# Nanobody variants against UPF0102 protein IJ21_21350

An arginine on a helix is the most distinctive residue of this site on UPF0102 protein IJ21_21350, from Paenibacillaceae. The site also takes in strands bearing isoleucines and threonines, and loops that contribute an aspartate, a leucine, a histidine and a cysteine.

Target sequence: MNNEYGRMPSALSRRHVTGRKGEQAALEHLERHGYTIIGRNWRCRSGELDLIATEGDRIVFVEVRSRRSVNRFGTPLESVDVRKQLQVRATAQVFLRARGLEHCKIRFDVIAVIIGPGGEIAELKHIEGAF

Starting nanobody: QVQLQESGGGLVQPGGSLRLSCAASGFTLSSYIMYWVRQAPEKGLEWVSTIFASGSTKYYKDSVKGRFTVSRDNAKNTLYLQMNSLKPEDAAQYYCATKQPLPGGEEYRGQGTQVTVSS

Co-folded model of the target and the binder:
């Protein structure tokens, strides 16, 4: 079956575009603020790390949360539930071991991005040490 | 082409000093966390030191703290390891390395430079 055939973007496709825009915006934000990106979308069996950067003496793991402005229901975008926090922490430890960085100071941040109706970045919040 | 080339090894007496260099070509060191690792005969690779991209954040294996100093000169695309108060157990092939993907997709280390400490 040929899935490339002519389909209009679905809700899943729009989530992918929103996530990619949010992640790119977060990456650009980090670079403007003196971070060095050392990993993107890093995966292992424990999960995925969205962005990984250095700032000063720390390895910073950044969870990127994106939402279109029309979807403002529910929990604040910068909020990360405990189950997700544990998953990110576990995945971060696998990353640190794989890269030989177990001895480094670390921090977990959230970048929350609101995508406007025209696809523009309407809002970006960077919460250092969010969990 | 991507290349890391170590130099500065040699034979030294216990208590002596050596300065190792690692020249990078084909990529820019300035955005990479860099490592010194070493391998003695019939042993696995042993981590020695880590230095962040800025050059100000540095970590050392406990047995070399106070004796070894890692540094980088990003303008010269070069990494250094100053080794003082050398001991026989420091004898090894020394490599500079990165564990971030380089252009071309692989983790990379150079050919190494031999440090020999004879008593």
């Amino acid at each position: 079956m040929n899935n490339e055939y002519g389909r209009m973007p679905s809700a899943l496709s729009r989530r992918h575009v929103t996530g990619r825009k949010g992640e790119q915006a977060a990456l650009e934000h980090l670079e403007r603020h003196g971070y060095t990106i050392i990993g993107r979308n890093w995966r292992c069996r424990s999960g995925e790390l969205d962005l990984i950067a250095t700032e000063g003496d720390r390895i910073v793991f950044v969870e990127v949360r994106s939402r279109r402005s029309v979807n403002r229901f529910g929990t604040p975008l910068e909020s990360v539930d405990v189950r997700k926090q544990l998953q990110v922490r576990a995945t971060a430890q696998v990353f640190l071991r794989a890269r030989g960085l177990e001895h480094c100071k670390i921090r977990f941040d959230v970048i929350a991005v609101i995508i406007g109706p025209g696809g523009e970045i309407a809002e970006l919040k960077h919460i250092e040490g969010a969990f | 082409q991507v290349q890391l080339q170590e130099s500065g090894g040699g034979l030294v007496q216990p208590g002596g000093s050596l300065r190792l260099s690692c020249a990078a070509s084909g990529f820019t060191l300035s955005s990479y966390i860099m490592y010194w690792v070493r391998q003695a005969p019939e042993k696995g690779l042993e981590w020695v030191s880590t230095i962040f991209a800025s050059g100000s954040t540095k970590y050392y294996k406990d047995s070399v703290k106070g004796r070894f100093t890692v540094s980088r000169d990003n303008a010269k695309n070069t990494l250094y390891l100053q080794m003082n108060s050398l001991k026989p157990e420091d004898a090894a092939q020394y490599y500079c390395a990165t564990k971030q993907p380089l252009p071309g997709g692989e983790e990379y280390r150079g050919q190494g430079t031999q440090v020999t400490v004879s008593s």

All structures here are computed, and each change in binding reflects how a prediction rates the variant's interface, not a measurement. Residues are numbered sequentially along each chain, without an antibody numbering scheme.

In the starting design, the binder's CDR2 lies against the target loops around D57 and H103, CDR1 meets target T54, R99 and L101, and CDR3 reaches target I38 and R99. Each variant is made from, and compared with, the working design, meaning the best one so far.

1. T57N in CDR2 and Q100H in CDR3 are together predicted to destabilize the complex. In the working design, binder T57 hydrogen-bonds to the backbone of target G56 and rests against target D57, while binder Q100 lies on target I38. The variant has no reliably placed structure, so its new contacts are unknown. Either the loss of threonine's compact shape or the stiffer imidazole ring could be responsible, and this pair does not separate them. Neither edit is kept.

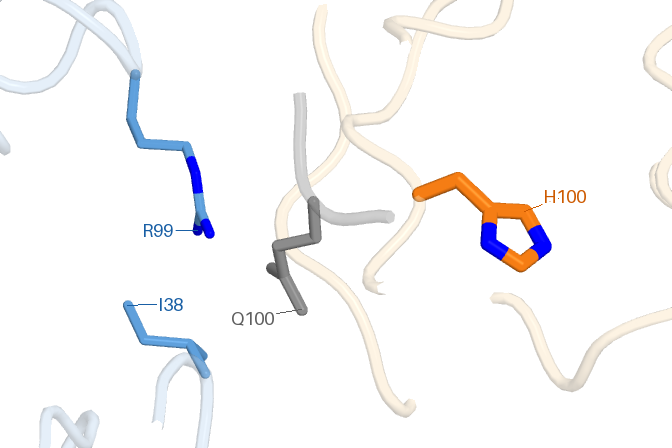
Binder edit Q100H near target I38 and R99, with the old side chain in gray, the new one in orange and target residues in blue. Dashes in these pictures mark polar contacts in a single prediction; some don't hold up in repeat predictions, and the text doesn't count them.

2. With Y59E in CDR2, computed binding goes down. Binder Y59 hydrogen-bonds to the backbone of target D57 and lies against target H103 and C104, linking the two loops. Glutamate cannot be placed with confidence, but it has no ring to cover that surface and would bring a negative charge near the target's aspartate. Both may contribute to the loss. The working design keeps its tyrosine.

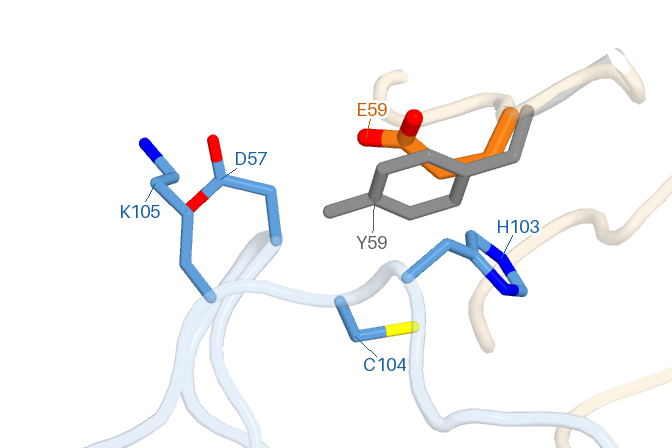
Binder edit Y59E with target D57, H103, C104 and K105.

3. T50Y in CDR2 is expected to reduce affinity. The small side chain of binder T50 makes a hydrogen bond to target H103. Tyrosine also has a hydroxyl, but carries it much farther from the backbone on a bulky ring. Crowding against the target loop is a plausible cause, although the modelled complex is too uncertain to show it. The edit is dropped.

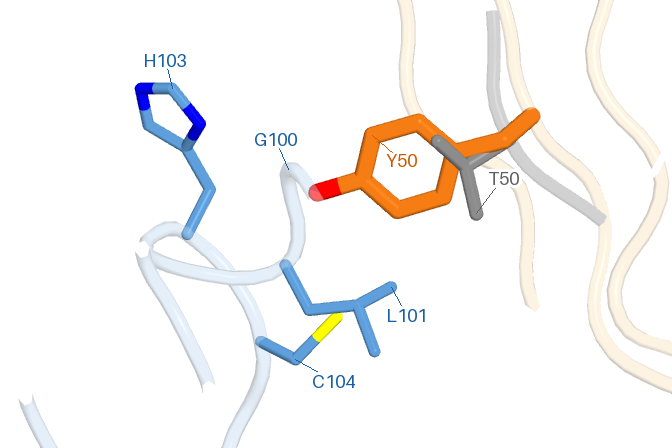
Binder edit T50Y beside target G100, L101, H103 and C104.

4. Y59Q in CDR2, paired with Q100L in CDR3, is predicted to diminish binding. Leucine would seem a reasonable neighbour for target I38, which binder Q100 touches. Glutamine at binder position 59, however, can offer a hydrogen bond but no aromatic face for target H103 and C104. The missing ring may be the problem, but there is no dependable pose and neither edit is tested alone. The working design is unchanged.

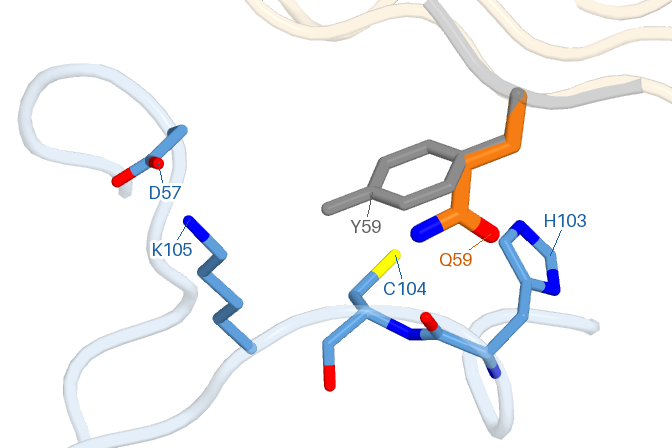
Binder edit Y59Q with target D57, H103, C104 and K105.

5. Y35K in CDR1 and Y59R in CDR2 together send computed binding down. Binder Y35 hydrogen-bonds to the backbone of target R99 and leans on target L101, while binder Y59 spans target D57, H103 and C104. Both rings give way to flexible, positively charged chains whose positions remain unresolved. The lysine might be repelled by target R99, and lost aromatic packing could matter at either position. Both tyrosines stay.

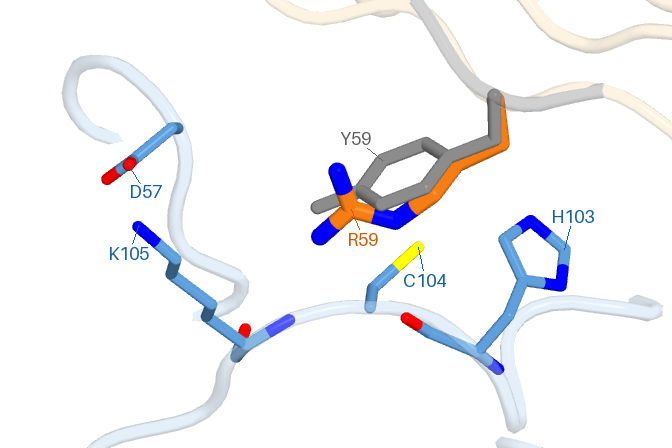
Binder edit Y59R near target D57, H103, C104 and K105.

6. T57N, this time alone, is predicted to destabilize the complex. This CDR2 edit is therefore unfavorable without the Q100H that accompanies it in variant 1, though that does not show the histidine to be harmless. Asparagine is polar like threonine, but its amide has a different reach and geometry. It may be unable to reproduce the hydrogen bond to the backbone of target G56 and the fit against target D57, though no trustworthy pose confirms this. Binder T57 is retained.

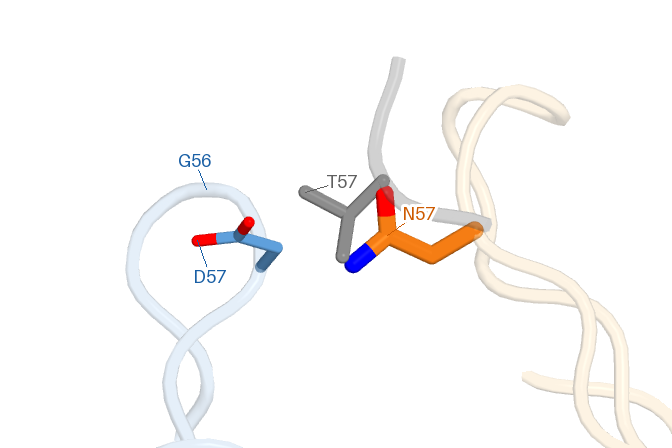
Binder edit T57N beside target G56 and D57.

7. The combination of S31N in CDR1 and Y59G in CDR2 is expected to reduce affinity. Binder S31 only grazes target T36, whereas glycine at binder position 59 removes the whole side chain that lies on target H103 and C104, and may also loosen the backbone. Y59G is the likelier cause by that reasoning, but the edits come together and the variant's contacts cannot be assigned. Neither is carried forward.

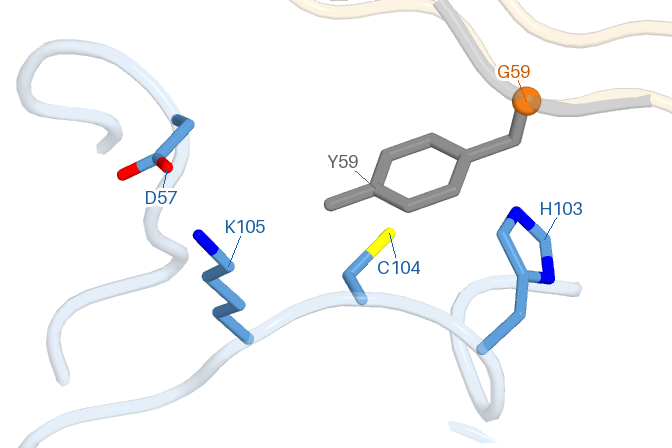
Binder edit Y59G with target D57, H103, C104 and K105.

8. When Y59Q in CDR2 is combined with Q100M in CDR3, computed binding goes down. Methionine offers target I38 a more flexible hydrophobic partner than the leucine of variant 4, yet the binder again finds no well-defined position. Every variant that replaces binder Y59, whether with an acidic, basic, neutral or absent side chain, fares worse. That suggests the tyrosine itself matters, although only Y59E tests the position alone. The working design stays as it is.

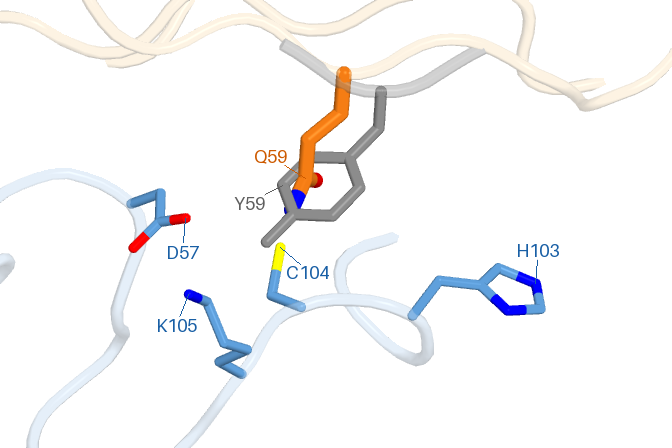
Binder edit Y59Q alongside target D57, H103, C104 and K105.

9. I33V in CDR1 with Q100L in CDR3 is predicted to diminish binding. Binder I33 sits against target T54 and L101, and valine, one carbon smaller, may fill that space less well. Leucine meanwhile replaces the polar tip of the glutamine beside target I38. The prediction leaves the new arrangement uncertain, so the loss cannot be pinned on either edit. Both are set aside.

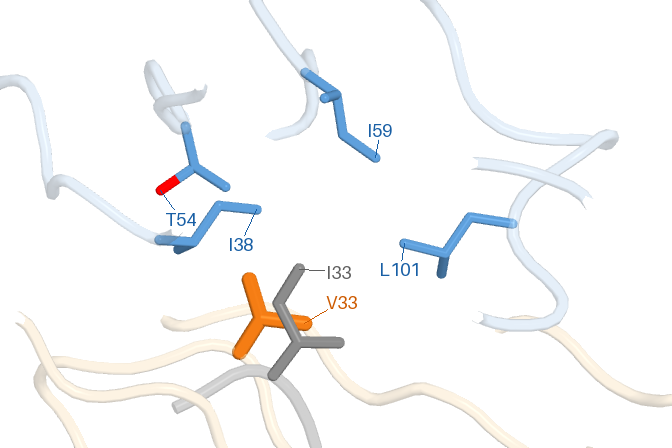
Binder edit I33V among target I38, T54, I59 and L101.

10. F52M in CDR2 and Q100S in CDR3 are jointly predicted to destabilize the complex. Binder F52 covers a broad patch formed by target T54, D57, R58, I59 and C104. Methionine is hydrophobic but lacks the flat, rigid ring, and serine may be too short to reach target I38 as glutamine does. Lost packing is a reasonable inference at both positions, with no reliable structure to check it against. The starting sequence remains the working design.

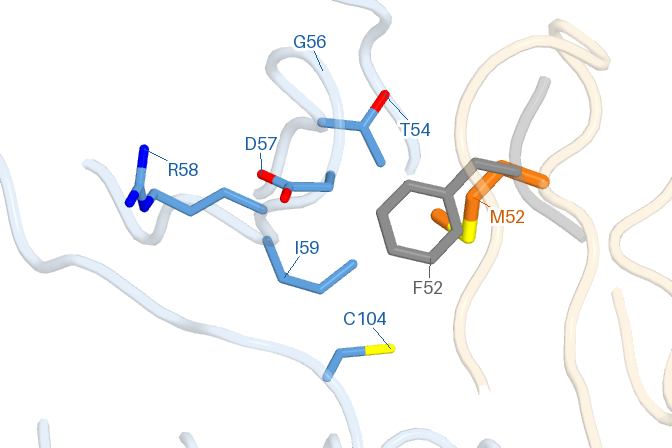
Binder edit F52M with target T54, D57, R58, I59 and C104.

11. K99D in CDR3 is predicted to boost binding greatly. Binder K99 lies against target R99 and hydrogen-bonds to it through its own backbone, which puts two positive side chains close together. Aspartate instead forms a salt bridge with that arginine and also contacts target I38. Turning likely repulsion into attraction probably accounts for much of the gain. The whole binder shifts as well. Binder Y35 gives up its hydrogen bond to the backbone of target R99 and its contact with target L101, and now rests on the arginine. Binder W47, in the framework, leaves target H103 and hydrogen-bonds to the backbone of target R99, while binder Y32 settles against target T36. This variant becomes the working design.

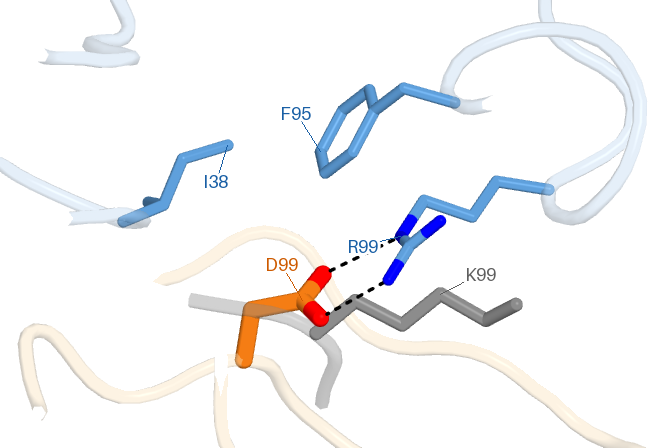
Binder edit K99D with target I38, F95 and R99.

12. With Y35S in CDR1 and L102I in CDR3, computed binding goes down sharply. In the shifted pose, binder Y35 lies against target R99, while binder L102 only brushes target R40. Serine keeps a hydroxyl but loses the ring that flanks the arginine, which makes it the more likely cause. An effect of the β-branched isoleucine on the shape of CDR3 cannot be excluded, since the edits are paired and the resulting pose is unreliable. Neither edit is kept.

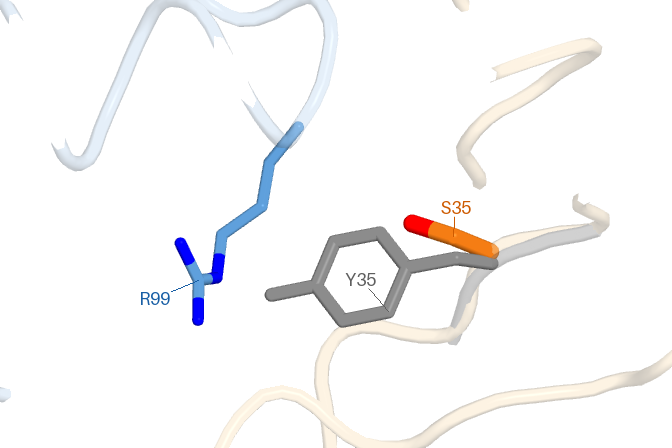
Binder edit Y35S beside target R99.

13. F52R in CDR2 together with D99W in CDR3 is expected to reduce affinity greatly. Binder F52 now contacts target D57, I59 and L101, and binder D99 touches target I38 and pairs with target R99. Tryptophan cannot form that salt bridge and needs much more room. Arginine at binder position 52 could in principle pair with target D57, but would also put a charge against the hydrophobic I59 and L101. Either edit could be costly, and the prediction does not settle where the new side chains go. The working design keeps F52 and D99.

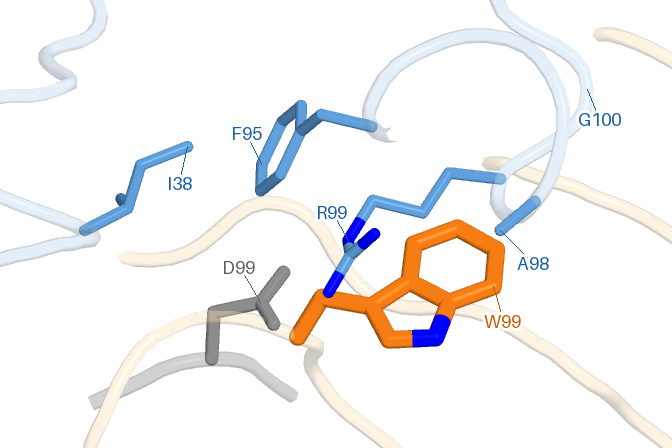
Binder edit D99W near target I38, F95, A98, R99 and G100.

14. S31K and I33L, both in CDR1, are expected to enhance affinity. Binder S31 makes only glancing contact with target T36, and lysine extends that light contact to target T54. Binder I33 by now just skims target I59 and L101, and leucine also comes within reach of target I38 and T54. The differently branched leucine may fit this largely hydrophobic surface better. All these contacts are marginal, however, so they neither explain the gain well nor show which edit provides it. Both edits join the working design.

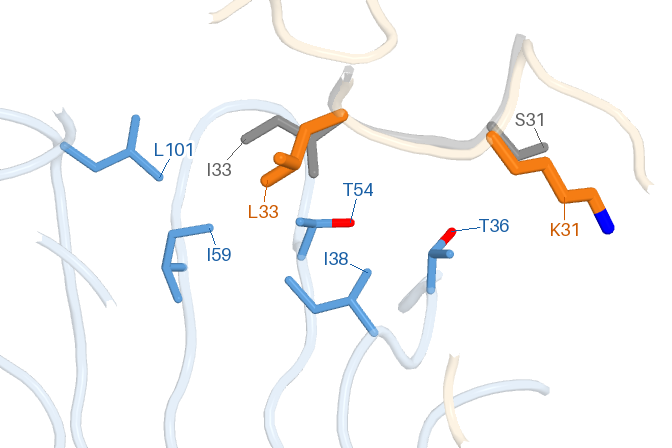
Binder edits I33L and S31K with target T36, I38, T54, I59 and L101.

15. L29F in CDR1 and Q100I in CDR3 are together predicted to stabilize the complex. Binder position 29 has no consistent contact with the target as either leucine or phenylalanine. Binder Q100 lightly touches target I38 and G39, and isoleucine grazes only I38. The clearer changes are nearby: the backbone of binder K31 gains a hydrogen bond to target T36, and binder P101 comes to rest on target G39, while a backbone hydrogen bond between binder G104 and target R40 is lost. The edits may act indirectly by adjusting how the loops sit, and neither can be credited alone. Both are carried forward.

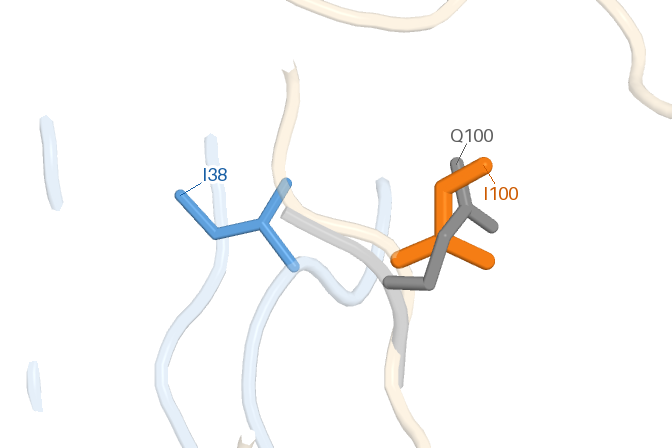
Binder edit Q100I beside target I38.

The best design overall is variant 15, which carries L29F, S31K, I33L, K99D and Q100I. Its computed binding is far above that of the starting design, and its interface is predicted with confidence.

Final sequence: QVQLQESGGGLVQPGGSLRLSCAASGFTFSKYLMYWVRQAPEKGLEWVSTIFASGSTKYYKDSVKGRFTVSRDNAKNTLYLQMNSLKPEDAAQYYCATDIPLPGGEEYRGQGTQVTVSS

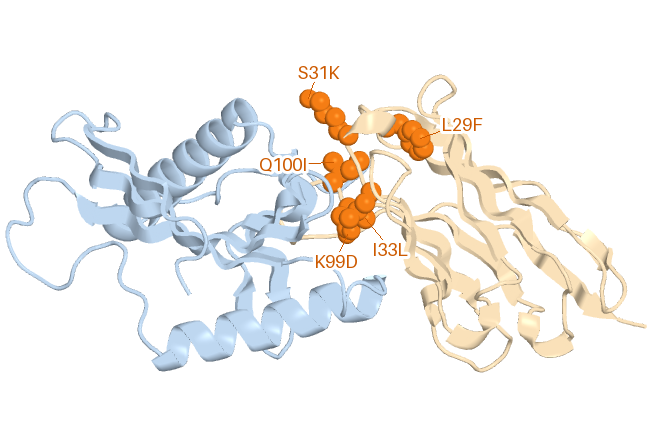
The whole final complex, with the target in pale blue, the binder in pale orange and the side chains that differ from the start as orange spheres.

The predictions favor a binder organized around target R99. The clearest preference is for aspartate at binder position 99, where a single edit supplies a salt bridge and a large predicted gain. In the final model, binder E107 also forms a salt bridge with that arginine, the aromatic rings of binder Y35 and W47 lie against it, and binder W47 and T50 hydrogen-bond to its backbone.

In CDR2, the predictions favor aromatic side chains on hydrophobic surface and compact polar ones beside the target loops. Binder F52 covers target D57, I59 and L101, binder Y59 covers target L101 and C104, and binder T57 hydrogen-bonds to target D57. The target strand from T36 to G39 is met by binder Y32, P101 and the backbone of K31. Binder K31 with L33, and F29 with I100, are favored as pairs, with their individual contributions unknown.

Single edits, all compared with the starting design, argue against lysine at binder position 99, a bulky tyrosine at 50, asparagine at 57 and glutamate at 59. Paired edits suggest, less directly, that a binder should also avoid giving up the rings at positions 35 and 52, or trading the acid that faces target R99 for a large neutral side chain.